Binder mutations at the surface of a ribonuclease P protein

A tyrosine on one of the target's helices marks this binding site, with a patch of strands beside it and lysines and arginines around the rim. The target is the ribonuclease P protein component from Eubacteriales, and the binder is a 68-residue helical miniprotein.

Target sequence: MANFFSLKKNSEYRNVYRNGKSAANRYLVLYMFPNKGNGRRFGFSISKKVGKAVCRNRLRRILKEICRLNLDRFPDGQDYIFIVRQPSCDQDYHQLEKHLWHVFEKLNPQERL

Starting binder sequence: NGETEVEREMRSMRNFAKGWLKRAIKKAKTPDERQAAKEIAKAMMAAFAEEYGVDEDDVDVSFISEYD

Predicted structure:
């Protein structure tokens, strides 16, 4: 079973933002960039402008869980950053899951499910 | 010069985000793309602030207002 890892350092985030491919929908932006055998690493960026701390913490937990439960659907050897847009705060788990796969499929059309 | 490590890293990330935003705004073809670029730049600064325990509201993001 693949392991879930988090992006931690600003230099890691910066590298993905600078060099990565991206796609967006109304709710999320996804950046992806190859890493060198670091498995699958995930970052979640949620500004205070998206909502209050309770909402932001909830969104982070939900998005992490979706990614953790579906690791085998994410190409290995990639760093992923999900940027959460303001309309996400009123979305539930199933709605966010739909938005996540929609933006993922925009960026990875050959990886459709 | 008396700059702390956190202050130096904050300045470095701000400079990165500022340059990134300038290029993204130049490429933006619609108001939605322009707004998304501003949101992404703000999200970059929020992630940096979180790593160093800095309140997002204390981070200088005035460069984003240049594109209001």
């Amino acid at each position: 079973m693949a392991n879930f890892f988090s992006l931690k350092k600003n230099s890691e985030y910066r590298n993905v933002y600078r060099n990565g491919k991206s796609a967006a929908n109304r709710y999320l932006v996804l950046y992806m960039f190859p890493n060198k055998g670091n498995g699958r690493r995930f970052g979640f960026s949620i500004s205070k402008k998206v909502g209050k701390a309770v909402c932001r913490n909830r969104l982070r937990r939900i998005l992490k869980e979706i990614c953790r439960l579906n690791l085998d659907r994410f190409p290995d050897g990639q760093d992923y950053i999900f940027i959460v847009r303001q309309p996400s705060c009123d979305q539930d788990y199933h709605q966010l899951e739909k938005h996540l796969w929609h933006v993922f499929e925009k960026l990875n059309p050959q990886e459709r499910l | 010069n008396g700059e702390t490590e956190v202050e130096r890293e904050m300045r470095s990330m701000r400079n990165f985000a500022k340059g990134w935003l300038k290029r993204a705004i130049k490429k933006a073809k619609t108001p939605d793309e322009r707004q998304a670029a501003k949101e992404i730049a703000k999200a970059m600064m929020a992630a940096f602030a979180e790593e160093y325990g800095v309140d997002e509201d204390d981070v200088d993001v005035s460069f984003i207002s240049e594109y209001d």

All structures and binding effects here are computed, and would need experiments to confirm them. Each mutant is compared with the parent sequence, meaning the best design so far. Target residues are always identified as such, and all others belong to the binder.

D57, in a binder loop, lies against target K48 and forms a salt bridge with it. Is the D57P mutant a weaker or stronger partner for the target? Neither, by prediction. Proline only grazes the lysine, D55 also loses its bridge to it, and E56 lets go of target S47. These loop contacts seem to add little.

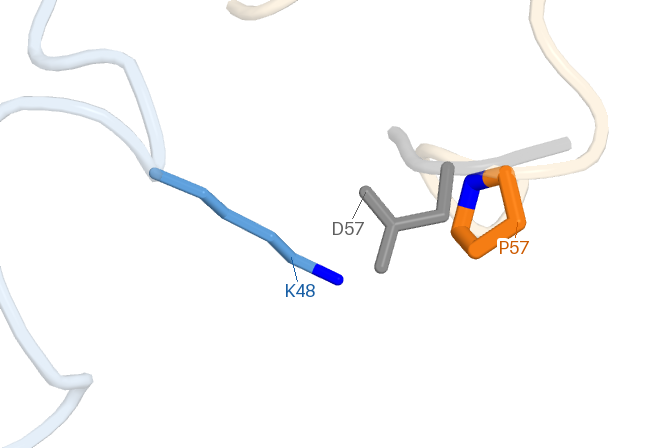
D57P beside target K48, with the old side chain gray, the new one orange and the target blue. Only one of the repeated predictions is pictured each time, with dashes for its possible hydrogen bonds; the text follows the consensus of the predictions, so the two can differ.

E39, on the binder's second helix, forms a salt bridge with target R85. Does E39R weaken or strengthen the binder's grip? It is predicted to weaken it. The mutant cannot be placed reliably on the target, so its contacts are unknown, but repulsion between the two arginines is a plausible cause.

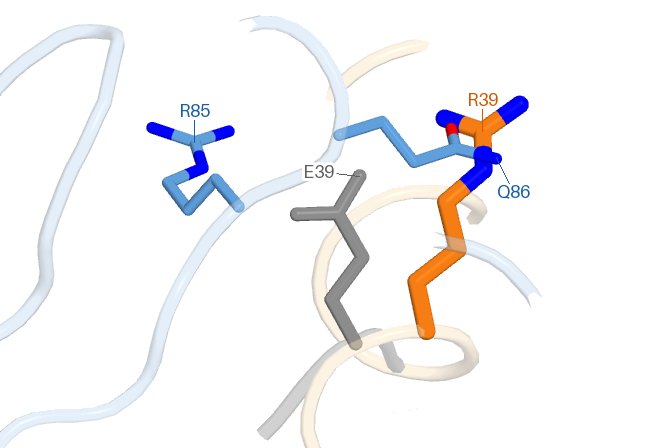
E39R with target R85 and Q86.

Farther along that helix, A46 rests on target S47 and A47 on target Y13. Is A46V/A47Q likely to strengthen binding? Yes, the prediction improves, and this becomes the parent sequence. Both contacts persist and Q47 adds a hydrogen bond to the tyrosine, while K42 leaves target K49. The larger side chains may fill the interface better, though neither can be credited alone.

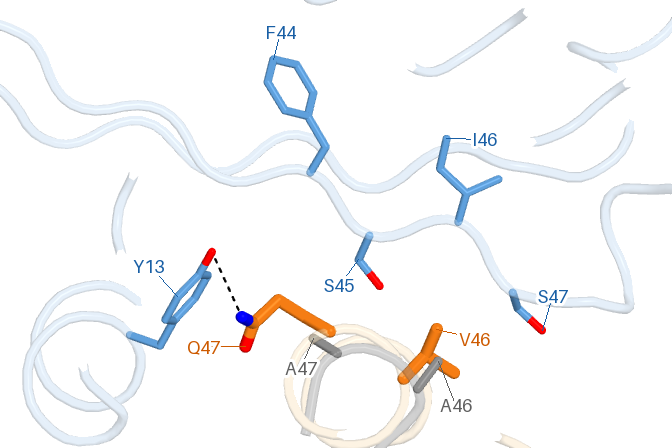
A46V/A47Q with target Y13, S45 and S47.

E9, on the first helix, hydrogen-bonds to target N10, and Q47 both touches and bonds to target Y13. Does E9S/Q47R make a weaker or stronger partner? Apparently neither, as modelled. S9 has no lasting contact, while R47 keeps both interactions with the tyrosine, suggesting that another long polar side chain can stand in for glutamine.

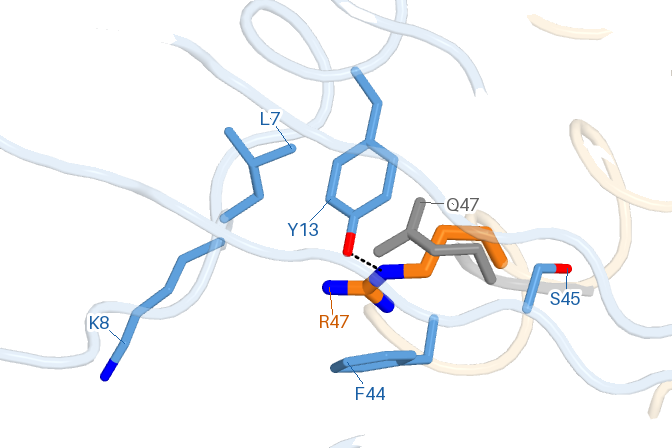
Q47R with target K8, Y13 and F44.

In the parent sequence, E51 just brushes target K8. E56, in the loop, lies against target S47 and K48, hydrogen-bonding to the serine and to the lysine's backbone. Does E51D/E56Q loosen or tighten the grip? The computed grip is essentially unchanged. D51 makes only glancing contacts, while Q56 keeps the packing and bonds to the backbone of target I46 and K48. Hydrogen bonding may matter more than charge at position 56.

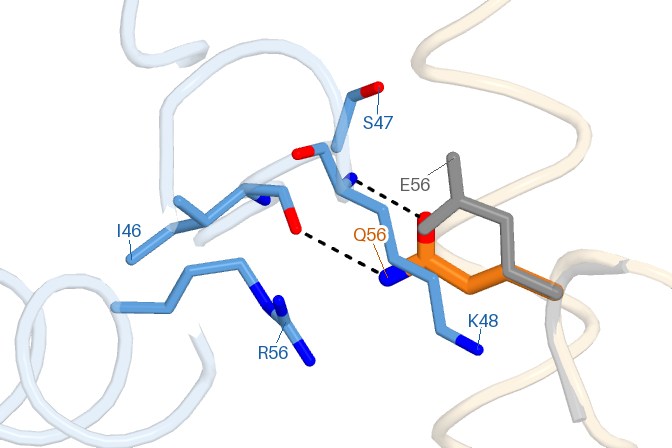
E56Q with target I46, S47, K48 and R56.

D55, in the same loop, pairs its charge with target K48. Is D55I likely to strengthen binding? No, it is predicted to be neutral. Isoleucine finds no steady partner and E56 loses its bond to target S47, but F48 and E51 gain hydrogen bonds to target N10. The salt bridge may be dispensable, or the gains may offset its loss.

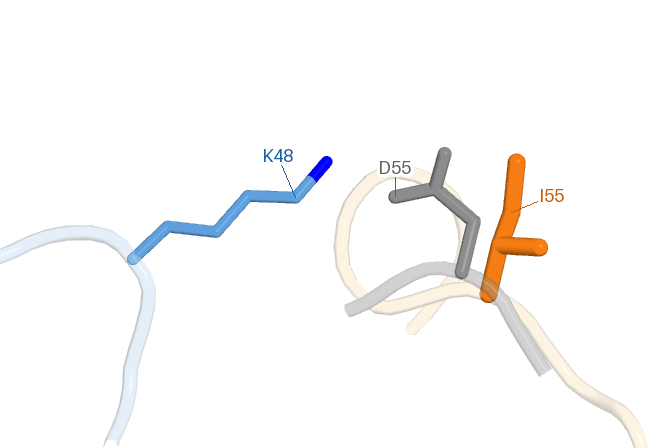
D55I with target K48.

A36, early in the second helix, has no consistent contact with the target. Is the A36V mutant a weaker or stronger partner? Much stronger, the prediction says, and it becomes the parent sequence. Valine reaches target A24 on a strand, although M13 slips off target R14. Its two extra methyl groups probably cover a nonpolar patch that alanine is too short to reach.

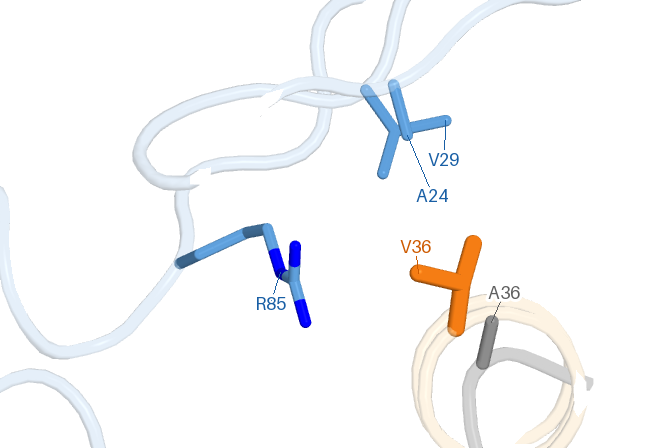
A36V with target A24, V29 and R85.

V46 sits against target S47, and E50 forms a salt bridge with target R60. Does V46L/E50W weaken or strengthen the grip? It weakens the modelled grip. Leucine keeps the serine contact, but tryptophan merely skims target F44, and E56 loses its bond to target S47. Trading a charge pair for a poorly buried ring could explain this, though leucine may contribute.

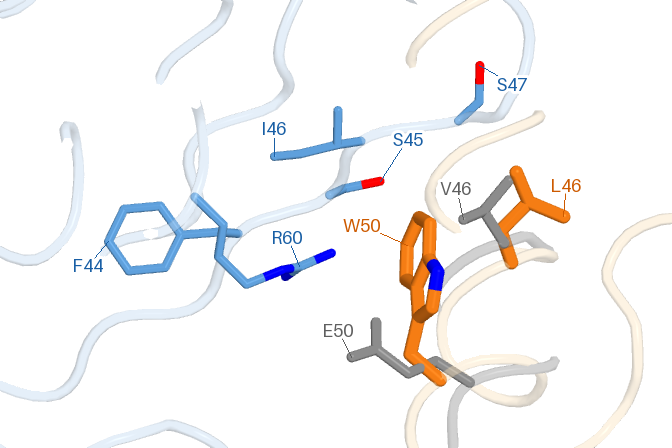
V46L/E50W with target F44, S47 and R60.

D32 forms a salt bridge with target R85, and F48 grazes target N10. E51 now lies against target K9 and N10, bonding to the latter's backbone. Is D32N/F48L/E51Y likely to strengthen binding? No, the expected effect is neutral. N32 loses the bridge and Y51 has no stable contact, but L48 and E9 engage target N10, and M13 returns to target R14. Gains and losses may cancel.

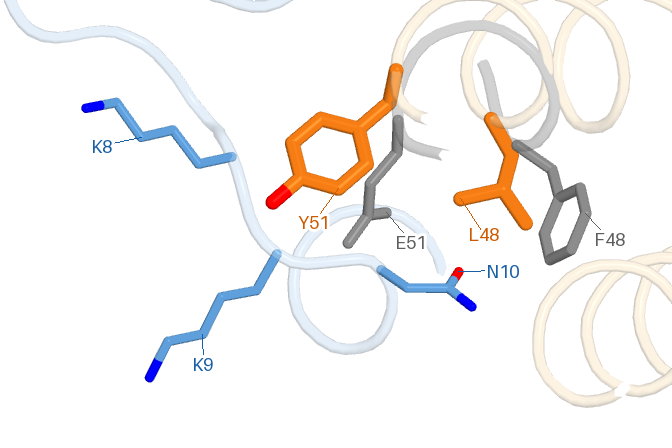
F48L/E51Y with target K8, K9 and N10.

F16, on the first helix, nestles among target R14, Y17 and R18. Does F16Y make a weaker or stronger partner? Weaker, by prediction. The new tyrosine still touches both arginines and bonds to the backbone of target R18, but it loses target Y17. Accommodating the hydroxyl may pull the ring from its seat, at a cost the hydrogen bond does not repay.

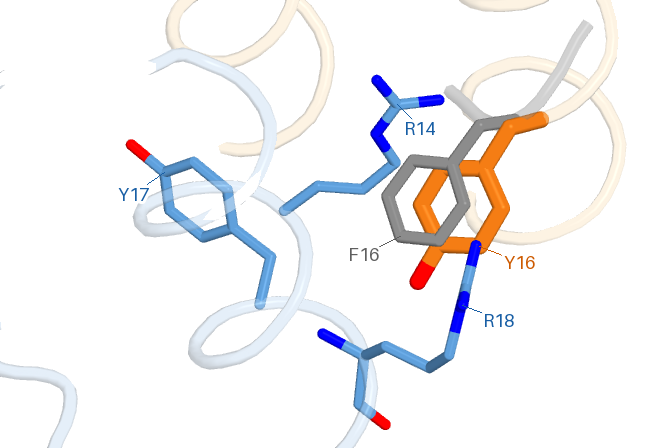
F16Y with target R14, Y17 and R18.

E51 contacts target K9 and N10, whereas Y67, on the third helix, has no regular target partner. Does E51Q/Y67N loosen or tighten the grip? It is predicted to loosen it greatly. Q51 loses target K9 but keeps its packing and backbone bond at target N10. So small a change hardly explains the drop. Y67 might support the binder's own fold, but its effect is not isolated.

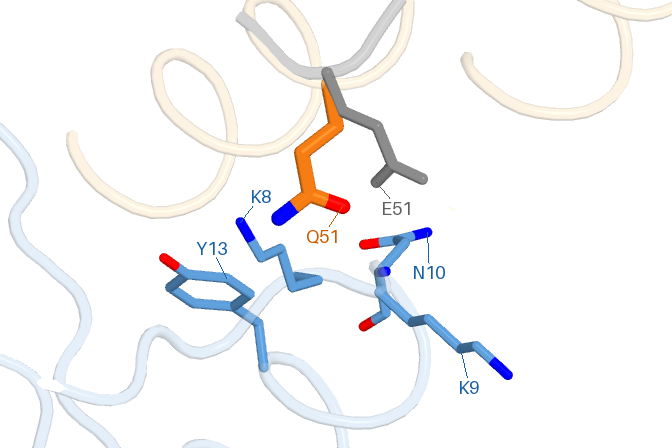
E51Q with target K8, K9, N10 and Y13.

V46 leans on target S47, while Y67 makes no steady contact across the interface. Is V46I/Y67N likely to strengthen binding? No, computed binding is far weaker. Isoleucine keeps the serine contact, and W20 loses its hydrogen bond to the backbone of target Y17. Two large losses now share Y67N, which casts suspicion on it without proving it responsible.

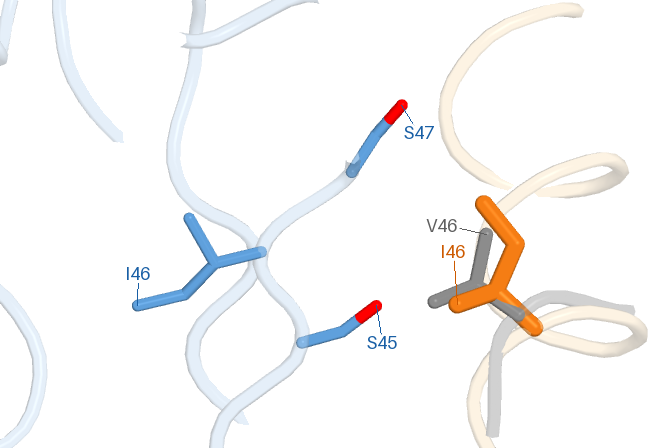
V46I with target S45, I46 and S47.

F16 touches target R14, Y17 and R18, E39 pairs with target R85, and E51 meets target K9 and N10. Is F16M/E39H/E51R a weaker or stronger partner? Far weaker, as modelled. The binder shifts position. M16 loses target R14, H39 touches target R85 without a salt bridge, and R51 bonds to target N10, Y13 and the K8 backbone. These bonds apparently cannot make up for the combined changes in shape and charge.

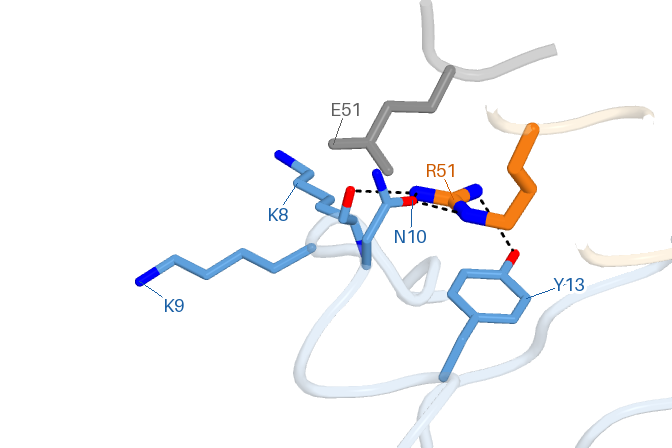
E51R with target K8, K9, N10 and Y13.

I40, midway along the second helix, fits among target Y17, V29, Y31 and I83. Does I40Y weaken or strengthen the grip? It sharply weakens the predicted grip. Tyrosine loses target V29, and W20, V46 and E51 each lose a contact, although the first helix gains others. The ring is probably too large for this pocket and disturbs how the binder sits.

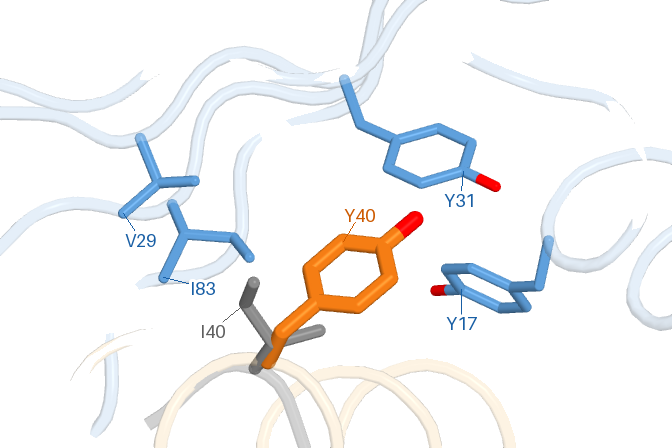
I40Y with target Y17, V29, Y31 and I83.

V36 rests on target A24, E39 pairs with target R85, and Q47 lies against target Y13. Is V36M/E39R/Q47N likely to strengthen binding? No, it is expected to weaken it. M36 moves to target V29, R39 puts a positive charge near target R85, and D32 loses its bridge there. N47 adds bonds to target Y17 and the target F44 backbone. Repulsion would fit the result for E39R alone, though the other mutations may matter too.

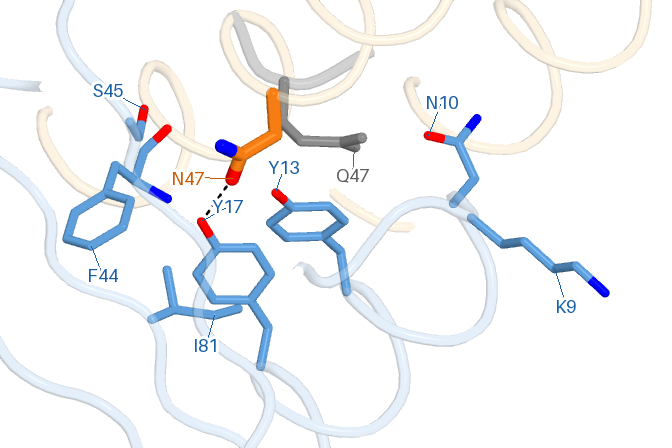
Q47N with target Y13, Y17 and F44.

I40 makes nonpolar contacts with target Y17, V29, Y31 and I83. Does I40T make a weaker or stronger partner? Stronger, by prediction, and it becomes the parent sequence. Threonine gives up target V29, which V36 now covers, but keeps the other three and hydrogen-bonds to target Y31. W20 also settles against that tyrosine. Threonine branches like isoleucine, and seems to supply a useful hydroxyl without the bulk of a ring.

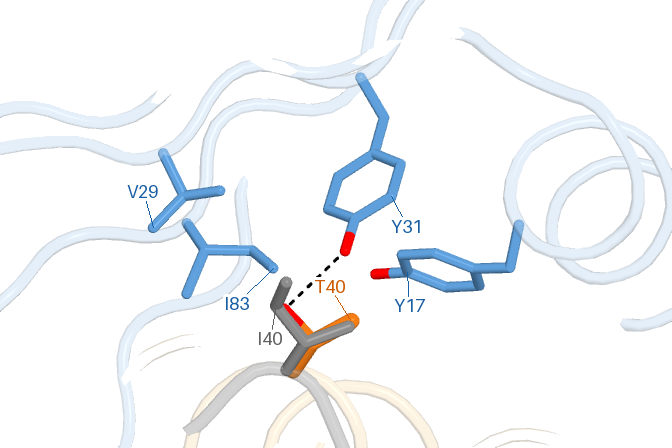
I40T with target Y17, V29, Y31 and I83.

A43, one helical turn on, touches target I83. Does A43W loosen or tighten the grip? The computed grip is much looser. Tryptophan spreads over target S45, S47 and I83, but V46 leaves target S47, and E51 loses target K9 and its bond to the target N10 backbone. The double ring may wedge the end of the helix away.

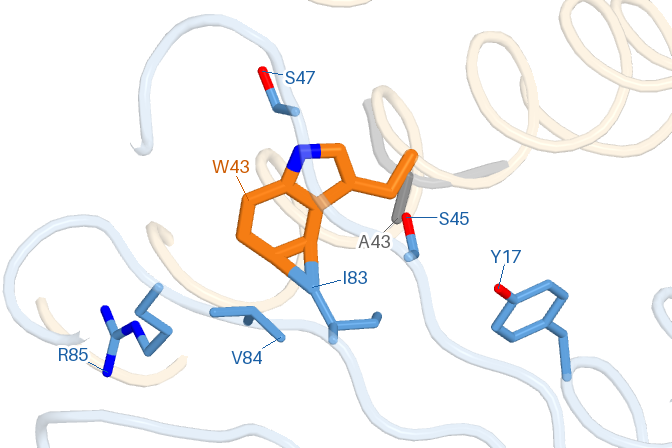
A43W with target S45, S47 and I83.

M10 has no lasting target contact, D32 bridges to target R85, and A43 rests on target I83. Is M10E/D32Q/A43H likely to strengthen binding? Yes, it is predicted to, and all three mutations are carried forward. Neither E10 nor Q32 holds a contact, and E50 loses its bridge to target R60. H43, however, lies along target S45, I46, S47 and I83 and hydrogen-bonds to the first of these. Its smaller, polar ring may fit where tryptophan does not, although the gain belongs to the three mutations together.

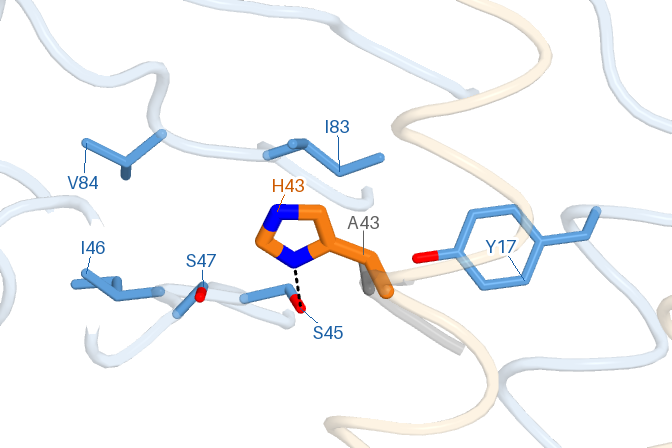
A43H with target S45, I46, S47 and I83.

F16 now touches target R14 and R18, E39 pairs with target R85, and E51 contacts target K9 and bonds to target N10. Is F16R/E39D/E51D a weaker or stronger partner? Far weaker, the prediction says. No reliable bound arrangement emerges, so contacts cannot explain the loss. Plausibly, R16 is repelled by the target's arginines and the shortened acids reach their partners less well.

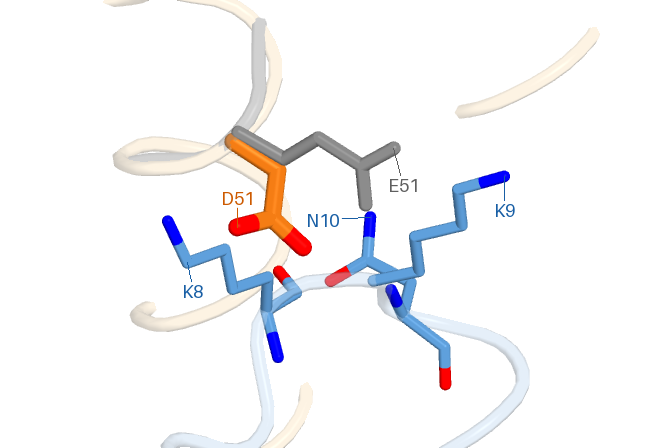
E51D, laid onto the pose of the parent sequence, with target K8, K9 and N10.

The best design overall carries M10E/D32Q/A36V/I40T/A43H/A46V/A47Q. It is predicted to bind far better than the start, and its interface is modelled with confidence.

Its sequence: NGETEVEREERSMRNFAKGWLKRAIKKAKTPQERQVAKETAKHMMVQFAEEYGVDEDDVDVSFISEYD

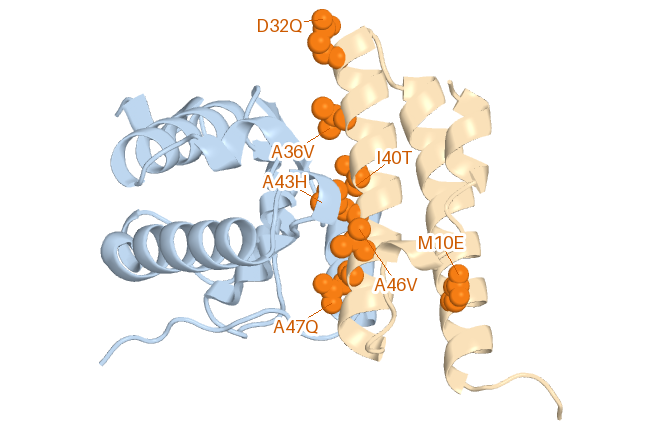
The whole final complex, with the target pale blue, the binder pale orange and side chains that differ from the start as orange spheres.

The predictions favor a second helix whose side chains are closely sized to the target's surface. That means valine at 36 against target A24 and V29, and threonine at 40 bonding to target Y31, each supported by a single mutation. Histidine at 43 along target S45, valine at 46 on target S47, and a long polar residue at 47 on target Y13 are favored as parts of combinations.

Around this core, the predictions favor phenylalanine at 16 against target R14 and R18, and glutamate at 39 opposite target R85. The acids at 51 and 55 to 57 contact the target, but each can be replaced in at least one mutant with little predicted change. The things to avoid are large aromatic rings at 40 or 43, a positive charge at 39, a ring hydroxyl at 16, and the V46L/E50W pair. Y67 is prudently kept, since both mutants lacking it are predicted to bind far more weakly.